# Fitting a nanobody to an ANTAR domain protein

The target is an ANTAR domain-containing protein from Arthrobacter. Its site is mostly helical, running from Ile48 to Arg70 with a short loop at Ser54 and Ile55, and extending to Leu82 and Arg94.

Target sequence: MATRDDPPVPGRDDPAAAHALLDQQRETSRQLQAAVESRDLVGQAKGILMERHSITAEAAFALLQGQSSRRNSRLVDVAEQLIDPGPAERAETRPQRTRL

The binder is a 125-residue nanobody, numbered sequentially rather than by an antibody scheme.

Starting binder: DVQLVESGGGLVQPGGSLRLSCAASGRTSDIVQMGWFRQAPGKEREFVVAIWDNGVTNDAVSLEGRFTISRDNAKNTVYLQINSLRPEDTAVYYCASSEDEETSFRRDLEEIDYWGQGTLVTVSS

Structure prediction before any mutation:
Amino acid sequence: MATRDDPPVPGRDDPAAAHALLDQQRETSRQLQAAVESRDLVGQAKGILMERHSITAEAAFALLQGQSSRRNSRLVDVAEQLIDPGPAERAETRPQRTRL
Amino acid sequence: DVQLVESGGGLVQPGGSLRLSCAASGRTSDIVQMGWFRQAPGKEREFVVAIWDNGVTNDAVSLEGRFTISRDNAKNTVYLQINSLRPEDTAVYYCASSEDEETSFRRDLEEIDYWGQGTLVTVSS
Repeated sequence: MATRDDPPVPGRDDPAAAHALLDQQRETSRQLQAAVESRDLVGQAKGILMERHSITAEAAFALLQGQSSRRNSRLVDVAEQLIDPGPAERAETRPQRTRL
Repeated sequence: DVQLVESGGGLVQPGGSLRLSCAASGRTSDIVQMGWFRQAPGKEREFVVAIWDNGVTNDAVSLEGRFTISRDNAKNTVYLQINSLRPEDTAVYYCASSEDEETSFRRDLEEIDYWGQGTLVTVSS
């Protein structure tokens, strides 16, 4: 049983308020999931650089930051391109082997 | 392009030190990574150390930290400080540069854009 100090539960007496609260919770959940996915992409890109260059995670992150600044791109966009540049970019800029 | 000119090589005694220089000229604004390699007689060219334009460095673990790279961006010059020289450090030392920061100097020699002509370091007893 809620005490008198508790605010009224939205939605008990107002179905529109309950729907609005659910929509807000869904939007918050989408934003949190996107943030988690963004941090996961940056982590994967750091791992690739750590392995490729035999450097620390801190140094790998600094390289990503340098790429982001040089390209004027968001860090997550640089990370995503490093992980999976897409079919057109693979064919044009990063073939499967060293090209002369 | 880019021209790389190494200097500072010579004859030194074991335990001594040397500082090599590599001056870059030409279209240097696109250089994002520079580094040093060496090639001893009868051996393949091997990675020594690299530096990115933001100061991040990478060195060969087998060299035990005796090789330190530094950079003077205003002069487009990198330096290699070699300490505690040993006879096995005798080699021609090459400067290298790349416009692609993702190129692994350690793994992808064939992707390196520009090389200097080399400077000989001889360590004798």

Every structure and binding outcome here comes from computation, not experiment. Each trial swaps binder residues in the parent sequence, meaning the best design so far.

## 1. What would you expect Asp53→Leu + Ser104→Lys + Arg107→Tyr to do to binding?

Probably weaken it. In the parent sequence, Asp53 in CDR2 forms a salt bridge with target Arg70, while in CDR3, Ser104 hydrogen-bonds to the backbone of target Arg52 and Arg107 pairs with target Glu51. The variant cannot be placed reliably, so its contacts offer no explanation.

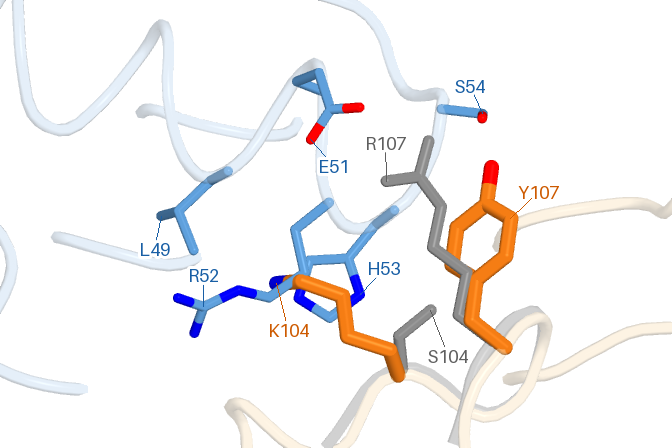
Arg107→Tyr and Ser104→Lys laid onto the parent's pose near target Glu51 and Arg52, with old side chains gray, new ones orange and target residues blue. In every panel, a dashed line is a polar contact in that particular model; the text follows the consensus of the predictions, so the two can differ.

## 2. Does Trp52→Phe + Asn58→Ser + Glu101→Leu enhance binding?

Yes, the prediction improves, and this becomes the parent sequence. In CDR2, Phe52 still rests against target His53 and Leu63, and Ser58 keeps a hydrogen bond to the His53 backbone. As the pose shifts, CDR3 position 101 trades its salt bridge with target Arg70 for packing against Leu49 and Leu63 and a backbone hydrogen bond to His53. Leucine plausibly suits this greasy patch, though the swaps share the credit.

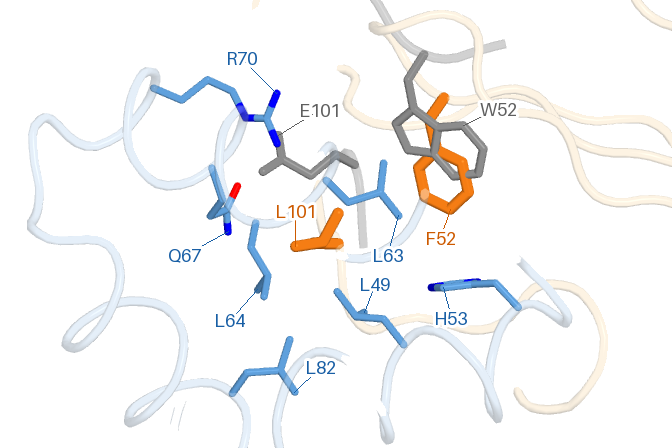
Glu101→Leu and Trp52→Phe beside target Leu49, His53, Leu63 and Gln67.

## 3. Would you keep Gln33→Lys + Glu102→Tyr or drop it?

Keep it: predicted binding improves, giving a new parent sequence. CDR1 position 33 only grazes target His53, before and after. In CDR3, Tyr102 retains glutamate's backbone hydrogen bond to target Arg52, adds another, and packs against Ile48, Arg52 and Leu82. A ring with a polar tip seems well matched to this mixed surface.

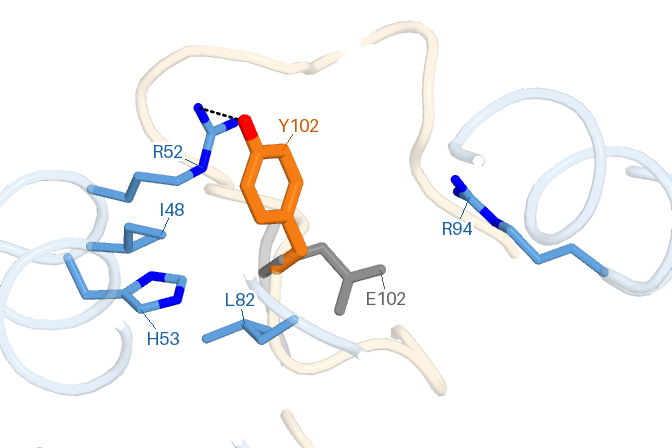
Glu102→Tyr beside target Ile48, Arg52 and Leu82.

## 4. If the binder carried Tyr102→Ile + Ser104→Ala, would binding get stronger?

No, it is predicted to weaken. Ile102 still touches target Arg52 and Leu82 but loses Ile48 and tyrosine's extra hydrogen bond. Ala104 lacks the hydroxyl that bonded to the Arg52 backbone. Either loss could matter.

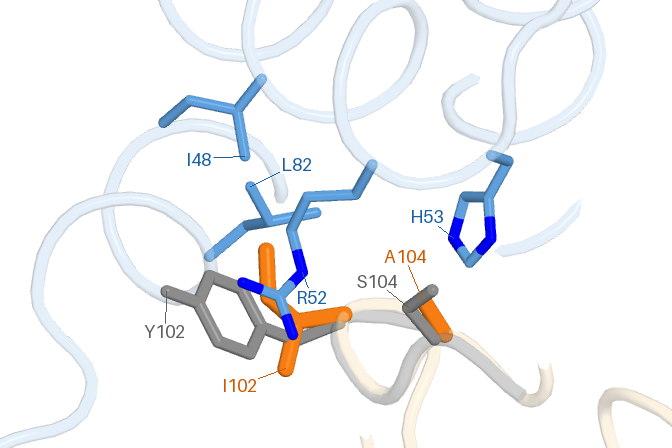
Tyr102→Ile and Ser104→Ala near target Ile48, Arg52 and Leu82.

## 5. Does Leu101→Asp + Tyr102→Phe + Ser104→Asn reduce the binder's hold?

Yes, the modelled hold is far weaker. Asp101 gains a salt bridge with target Arg70 but brings charge beside hydrophobic Leu63. The pose shifts, and Phe102 moves from target Ile48 toward Leu49, Leu64 and Val78. Asn104's hydrogen bond and binder Asp108's salt bridge to target Arg52 are both absent, suggesting a disrupted grip on that arginine.

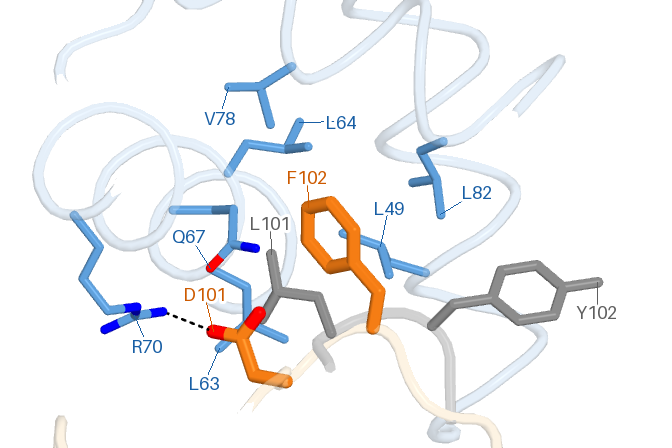
Tyr102→Phe and Leu101→Asp among target Leu49, Leu63, Leu64, Arg70 and Val78.

## 6. Is complex formation favored or disfavored by Val32→Ile + Ser58→Asn?

Neither, by prediction, so the parent sequence stays. CDR1 position 32 only brushes target Gln67 and Arg70 with either side chain, and Asn58 bonds to the target His53 backbone just as serine does.

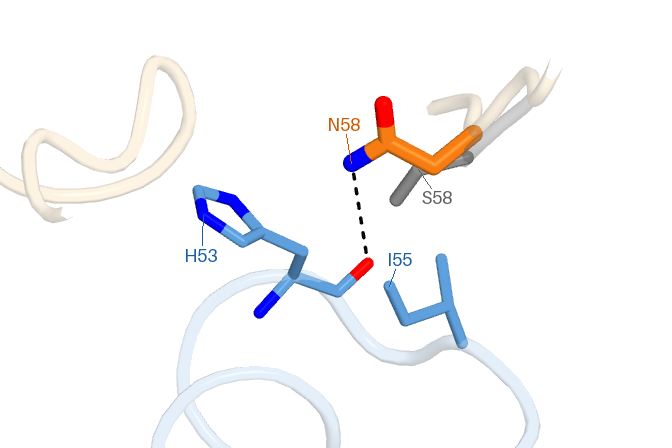
Ser58→Asn beside target His53 and Ile55.

## 7. How might Phe52→Ser + Tyr102→Ile + Arg106→Gln affect binding?

It probably weakens. Ser52 loses the ring's packing on target His53 and Leu63, and Gln106 loses a faint touch on target Ser54. The binder adopts a different pose, with Ile102 against target Gln31 and Leu32. Removing both aromatic rings may leave too little to anchor the original site.

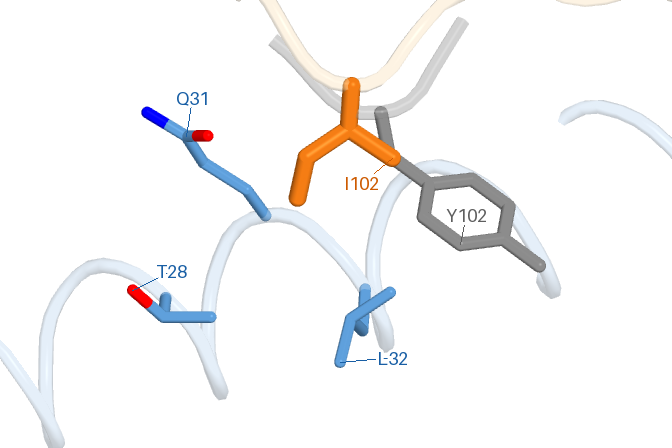
Tyr102→Ile near target Thr28, Gln31 and Leu32, with the old binder laid onto the new pose.

## 8. Does the Tyr102→Ser + Thr103→Val variant enhance binding?

No, computed binding falls. Ser102 preserves the hydrogen bonds to target Arg52 but gives up the packing on Ile48, Arg52 and Leu82, and the pose shifts. Next door, Val103 grazes target His53 as threonine does. Hydrogen bonds alone appear unable to replace the ring.

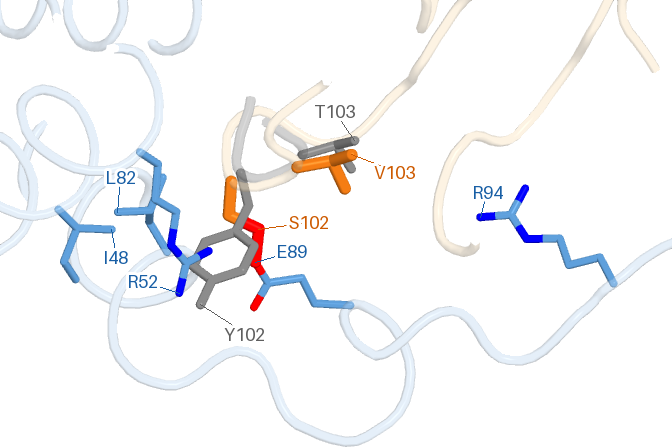
Tyr102→Ser and Thr103→Val near target Ile48, Arg52, Leu82 and Arg94.

## 9. Would you keep or drop Lys33→Thr + Tyr114→Leu?

Either way, predicted binding hardly moves, and the parent sequence stays. Thr33 loses only a glancing contact with target His53, and CDR3 position 114 has no lasting contact with either side chain.

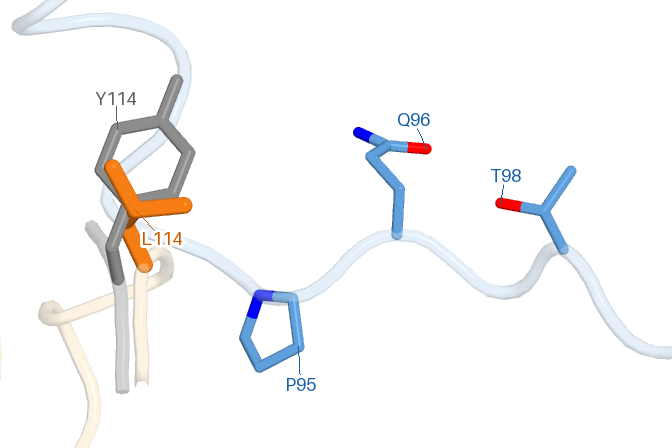
Tyr114→Leu with target Pro95, Gln96 and Thr98.

## 10. With Ser104→Val + Glu110→Leu, would binding get stronger?

No, it is expected to weaken. Val104 packs on target Arg52 and His53 but cannot make serine's hydrogen bond. Binder Ser58's bond to His53 and Arg107's salt bridge to target Glu51 also disappear. CDR3 position 110 merely skims the target's tail, at Arg97 before and Arg99 after. The lost polar contacts may be responsible.

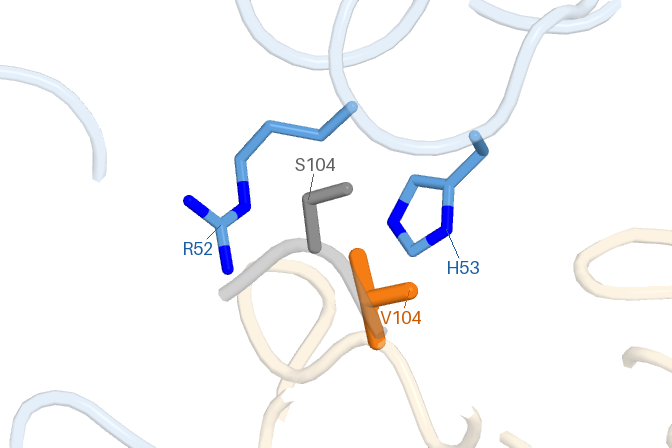
Ser104→Val beside target Arg52 and His53.

## 11. Does Thr57→Tyr + Leu101→Val + Arg107→Asn loosen the binder's hold?

Yes, the predicted hold is reduced. The shorter Val101 keeps target Gln67 but no longer reaches Leu63, and Asn107 gives up the salt bridge to target Glu51. CDR2 position 57 still only brushes target Ile55. With the pose shifting too, no single cause stands out.

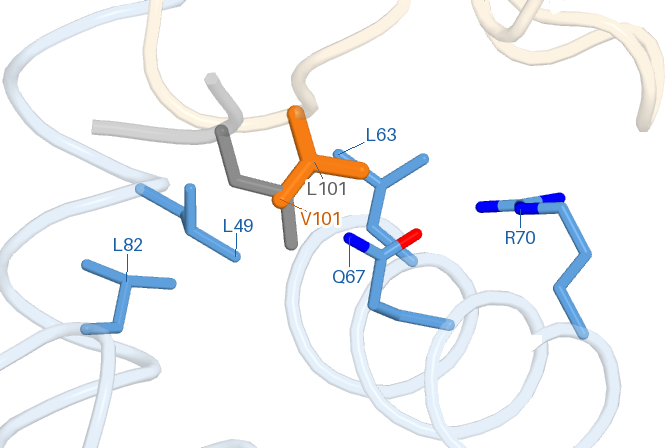
Leu101→Val near target Leu49, Leu63 and Gln67.

## 12. Is the complex favored or disfavored by Asp53→Leu + Asp100→Ser + Ser104→Gln?

Strongly disfavored, in the model. Leu53 forfeits the salt bridge with target Arg70, and binder Ser58 loses its bond to target His53. Gln104 keeps serine's contacts with target Arg52, while CDR3 position 100 goes from no stable contact to grazing target Arg94. The missing salt bridge is a likely contributor, though it is not tested alone.

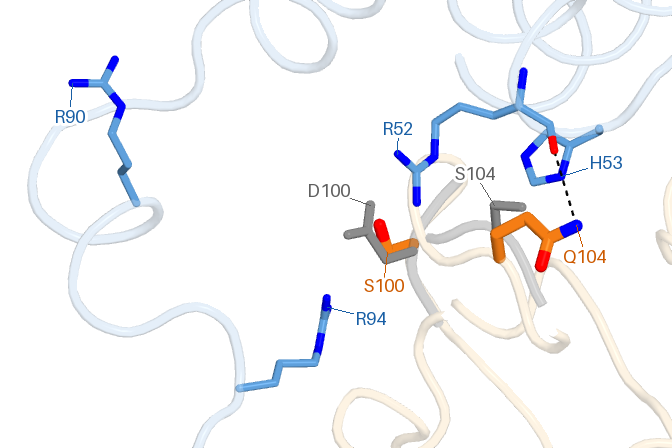
Ser104→Gln and Asp100→Ser near target Arg52, His53 and Arg94.

## 13. What would you expect from Val56→Met + Leu109→Tyr?

Probably little change in binding, so the parent sequence stays. In CDR2, Met56 keeps valine's packing on target Ile55 and Ala59 and also reaches Leu63, without evident benefit. CDR3 position 109 makes no consistent contact before or after.

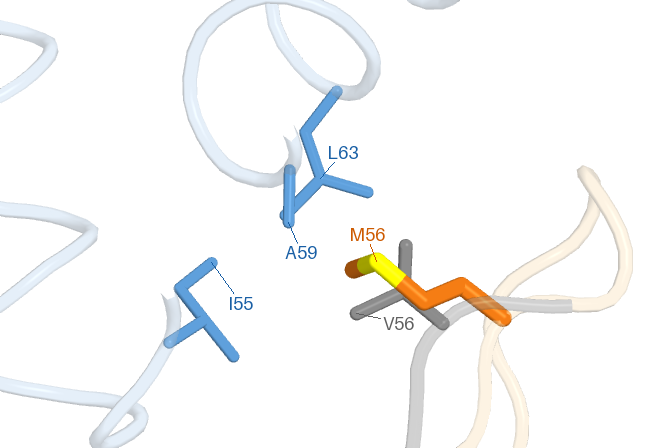
Val56→Met against target Ile55, Ala59 and Leu63.

## 14. Does Val56→Ile + Leu101→Phe enhance binding?

No, it reduces predicted binding. Ile56 exchanges target Ile55 for Leu63, and Phe101 adds target Leu49, Leu64 and Leu82 to leucine's contacts. The ring might crowd the site, but the contacts themselves do not explain the decline.

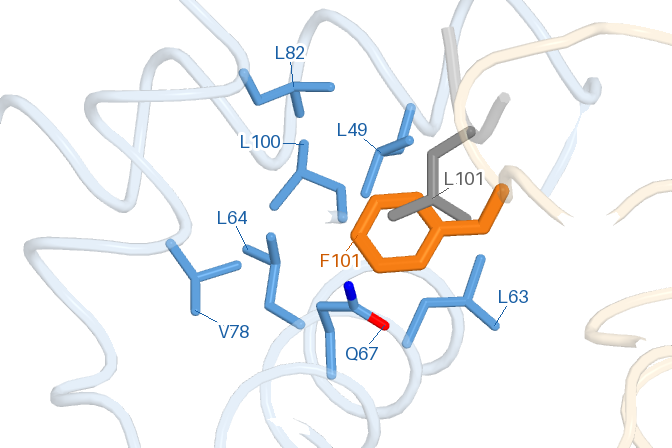
Leu101→Phe among target Leu49, Leu63, Leu64, Gln67 and Leu82.

## 15. Is Asn54→Val + Arg107→Tyr one to keep or drop?

Modelled binding is about level, so the parent sequence stays. In CDR2, Val54 turns a light touch on target Leu63 into packing. Tyr107 loses the salt bridge to target Glu51 but replaces a like-charge approach to Arg52 with packing, while binder Tyr102 loses a hydrogen bond to that arginine. Gains and losses may cancel.

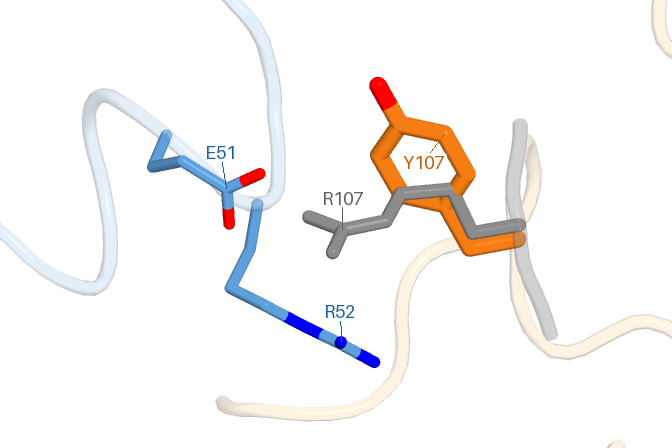
Arg107→Tyr beside target Glu51 and Arg52.

## 16. If the binder carried Thr103→Ser + Glu110→Leu, would it bind more strongly?

No, the prediction is weaker. Ser103 still grazes target His53, Leu110 loses a faint contact with target Arg97, and the salt bridge to target Arg52 passes from binder Asp108 to Glu111. These small changes explain little, though removing an acid near an arginine-rich tail could be unhelpful.

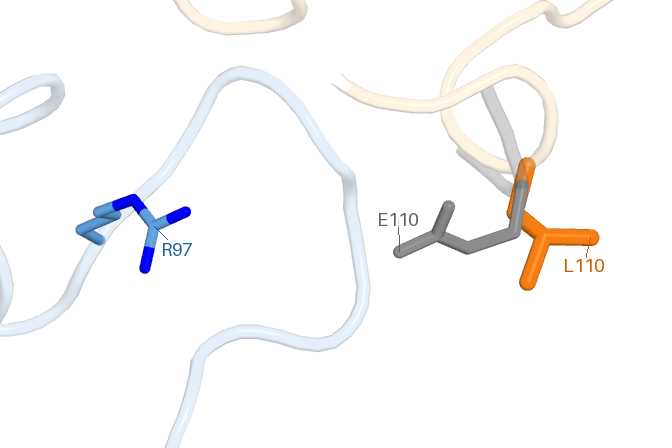
Glu110→Leu near target Arg97.

## 17. Does Thr57→Leu + Thr103→Val reduce the binder's hold?

No, the predicted hold becomes firmer, and this is the new parent sequence. Leu57 still only brushes target Ile55, and Val103 grazes target Arg94 as well as His53. The benefit may be indirect: binder Asp59 gains a backbone-to-backbone hydrogen bond with target His53 as Ser58 loses its bond, and binder Glu111 packs on Arg94. Val103 also appears in the weaker trial 8, which suggests that it cannot make up for losing Tyr102.

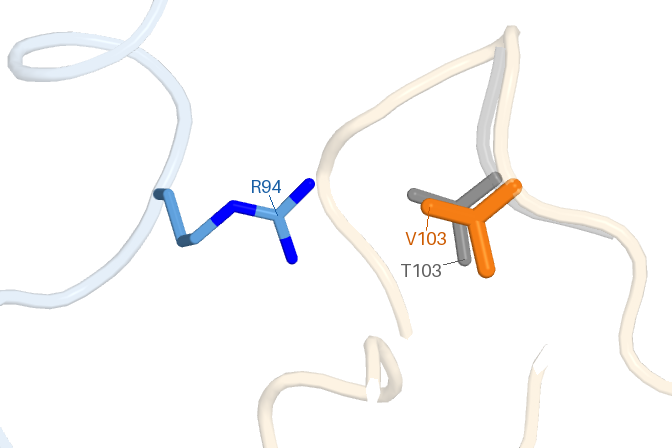
Thr103→Val near target Arg94.

## 18. Is complex formation favored or disfavored by Ser29→Glu + Lys33→Thr + Asp113→Leu?

Neither, as computed, and the parent sequence stays. CDR1 position 29 only skims target Arg70 either way. Thr33 loses the hydrogen bond that lysine now makes with target His53, and both Leu113 and Glu111 in CDR3 let go of target Arg94. Binder Asp59 gains a bond to target Ser54, which may compensate.

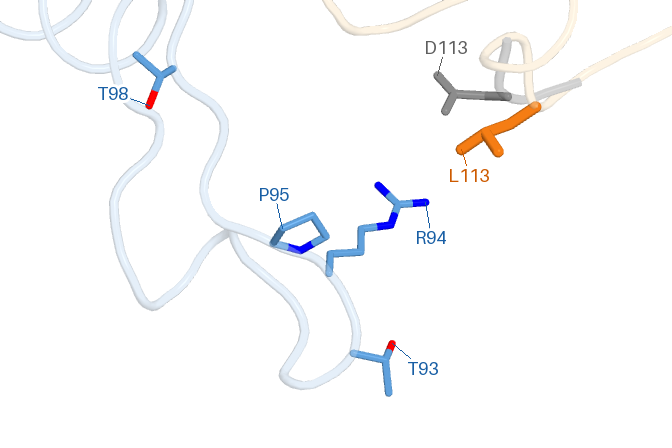
Asp113→Leu near target Thr93, Arg94 and Pro95.

## What this target wants

The best design comes from trial 17 and carries Gln33→Lys + Trp52→Phe + Thr57→Leu + Asn58→Ser + Glu101→Leu + Glu102→Tyr + Thr103→Val. Its predicted binding is far better than that of the starting binder, with moderate confidence in the interface.

Final binder: DVQLVESGGGLVQPGGSLRLSCAASGRTSDIVKMGWFRQAPGKEREFVVAIFDNGVLSDAVSLEGRFTISRDNAKNTVYLQINSLRPEDTAVYYCASSEDLYVSFRRDLEEIDYWGQGTLVTVSS

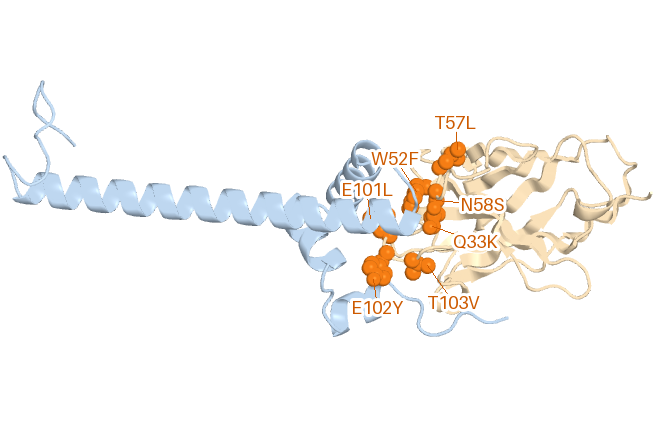
The final complex, with the target pale blue, the binder pale orange and side chains that differ from the start as orange spheres.

The predictions favor a hydrophobic center built from CDR2 and CDR3. That means an aromatic ring at binder position 52 against target His53 and Leu63, leucine at 101 against target Leu63 and Gln67, and tyrosine at 102 across target Ile48, Arg52 and Leu82. Around it, they favor a small hydrogen-bonding serine at 104 for the target Arg52 backbone and aspartate at 53 for target Arg70. Binder Asp108 also pairs with target Arg52, while Leu57 and Val103 help as a pair.

Binder positions 33, 56 and 107 look more forgiving. Designs fare worse in the model when they lose the ring at 52, put a charged, shorter or bulkier residue in place of Leu101, replace Tyr102 or Ser104, or exchange Asp53 or Glu110 for leucine. Because every trial combines swaps, each of these preferences is an inference.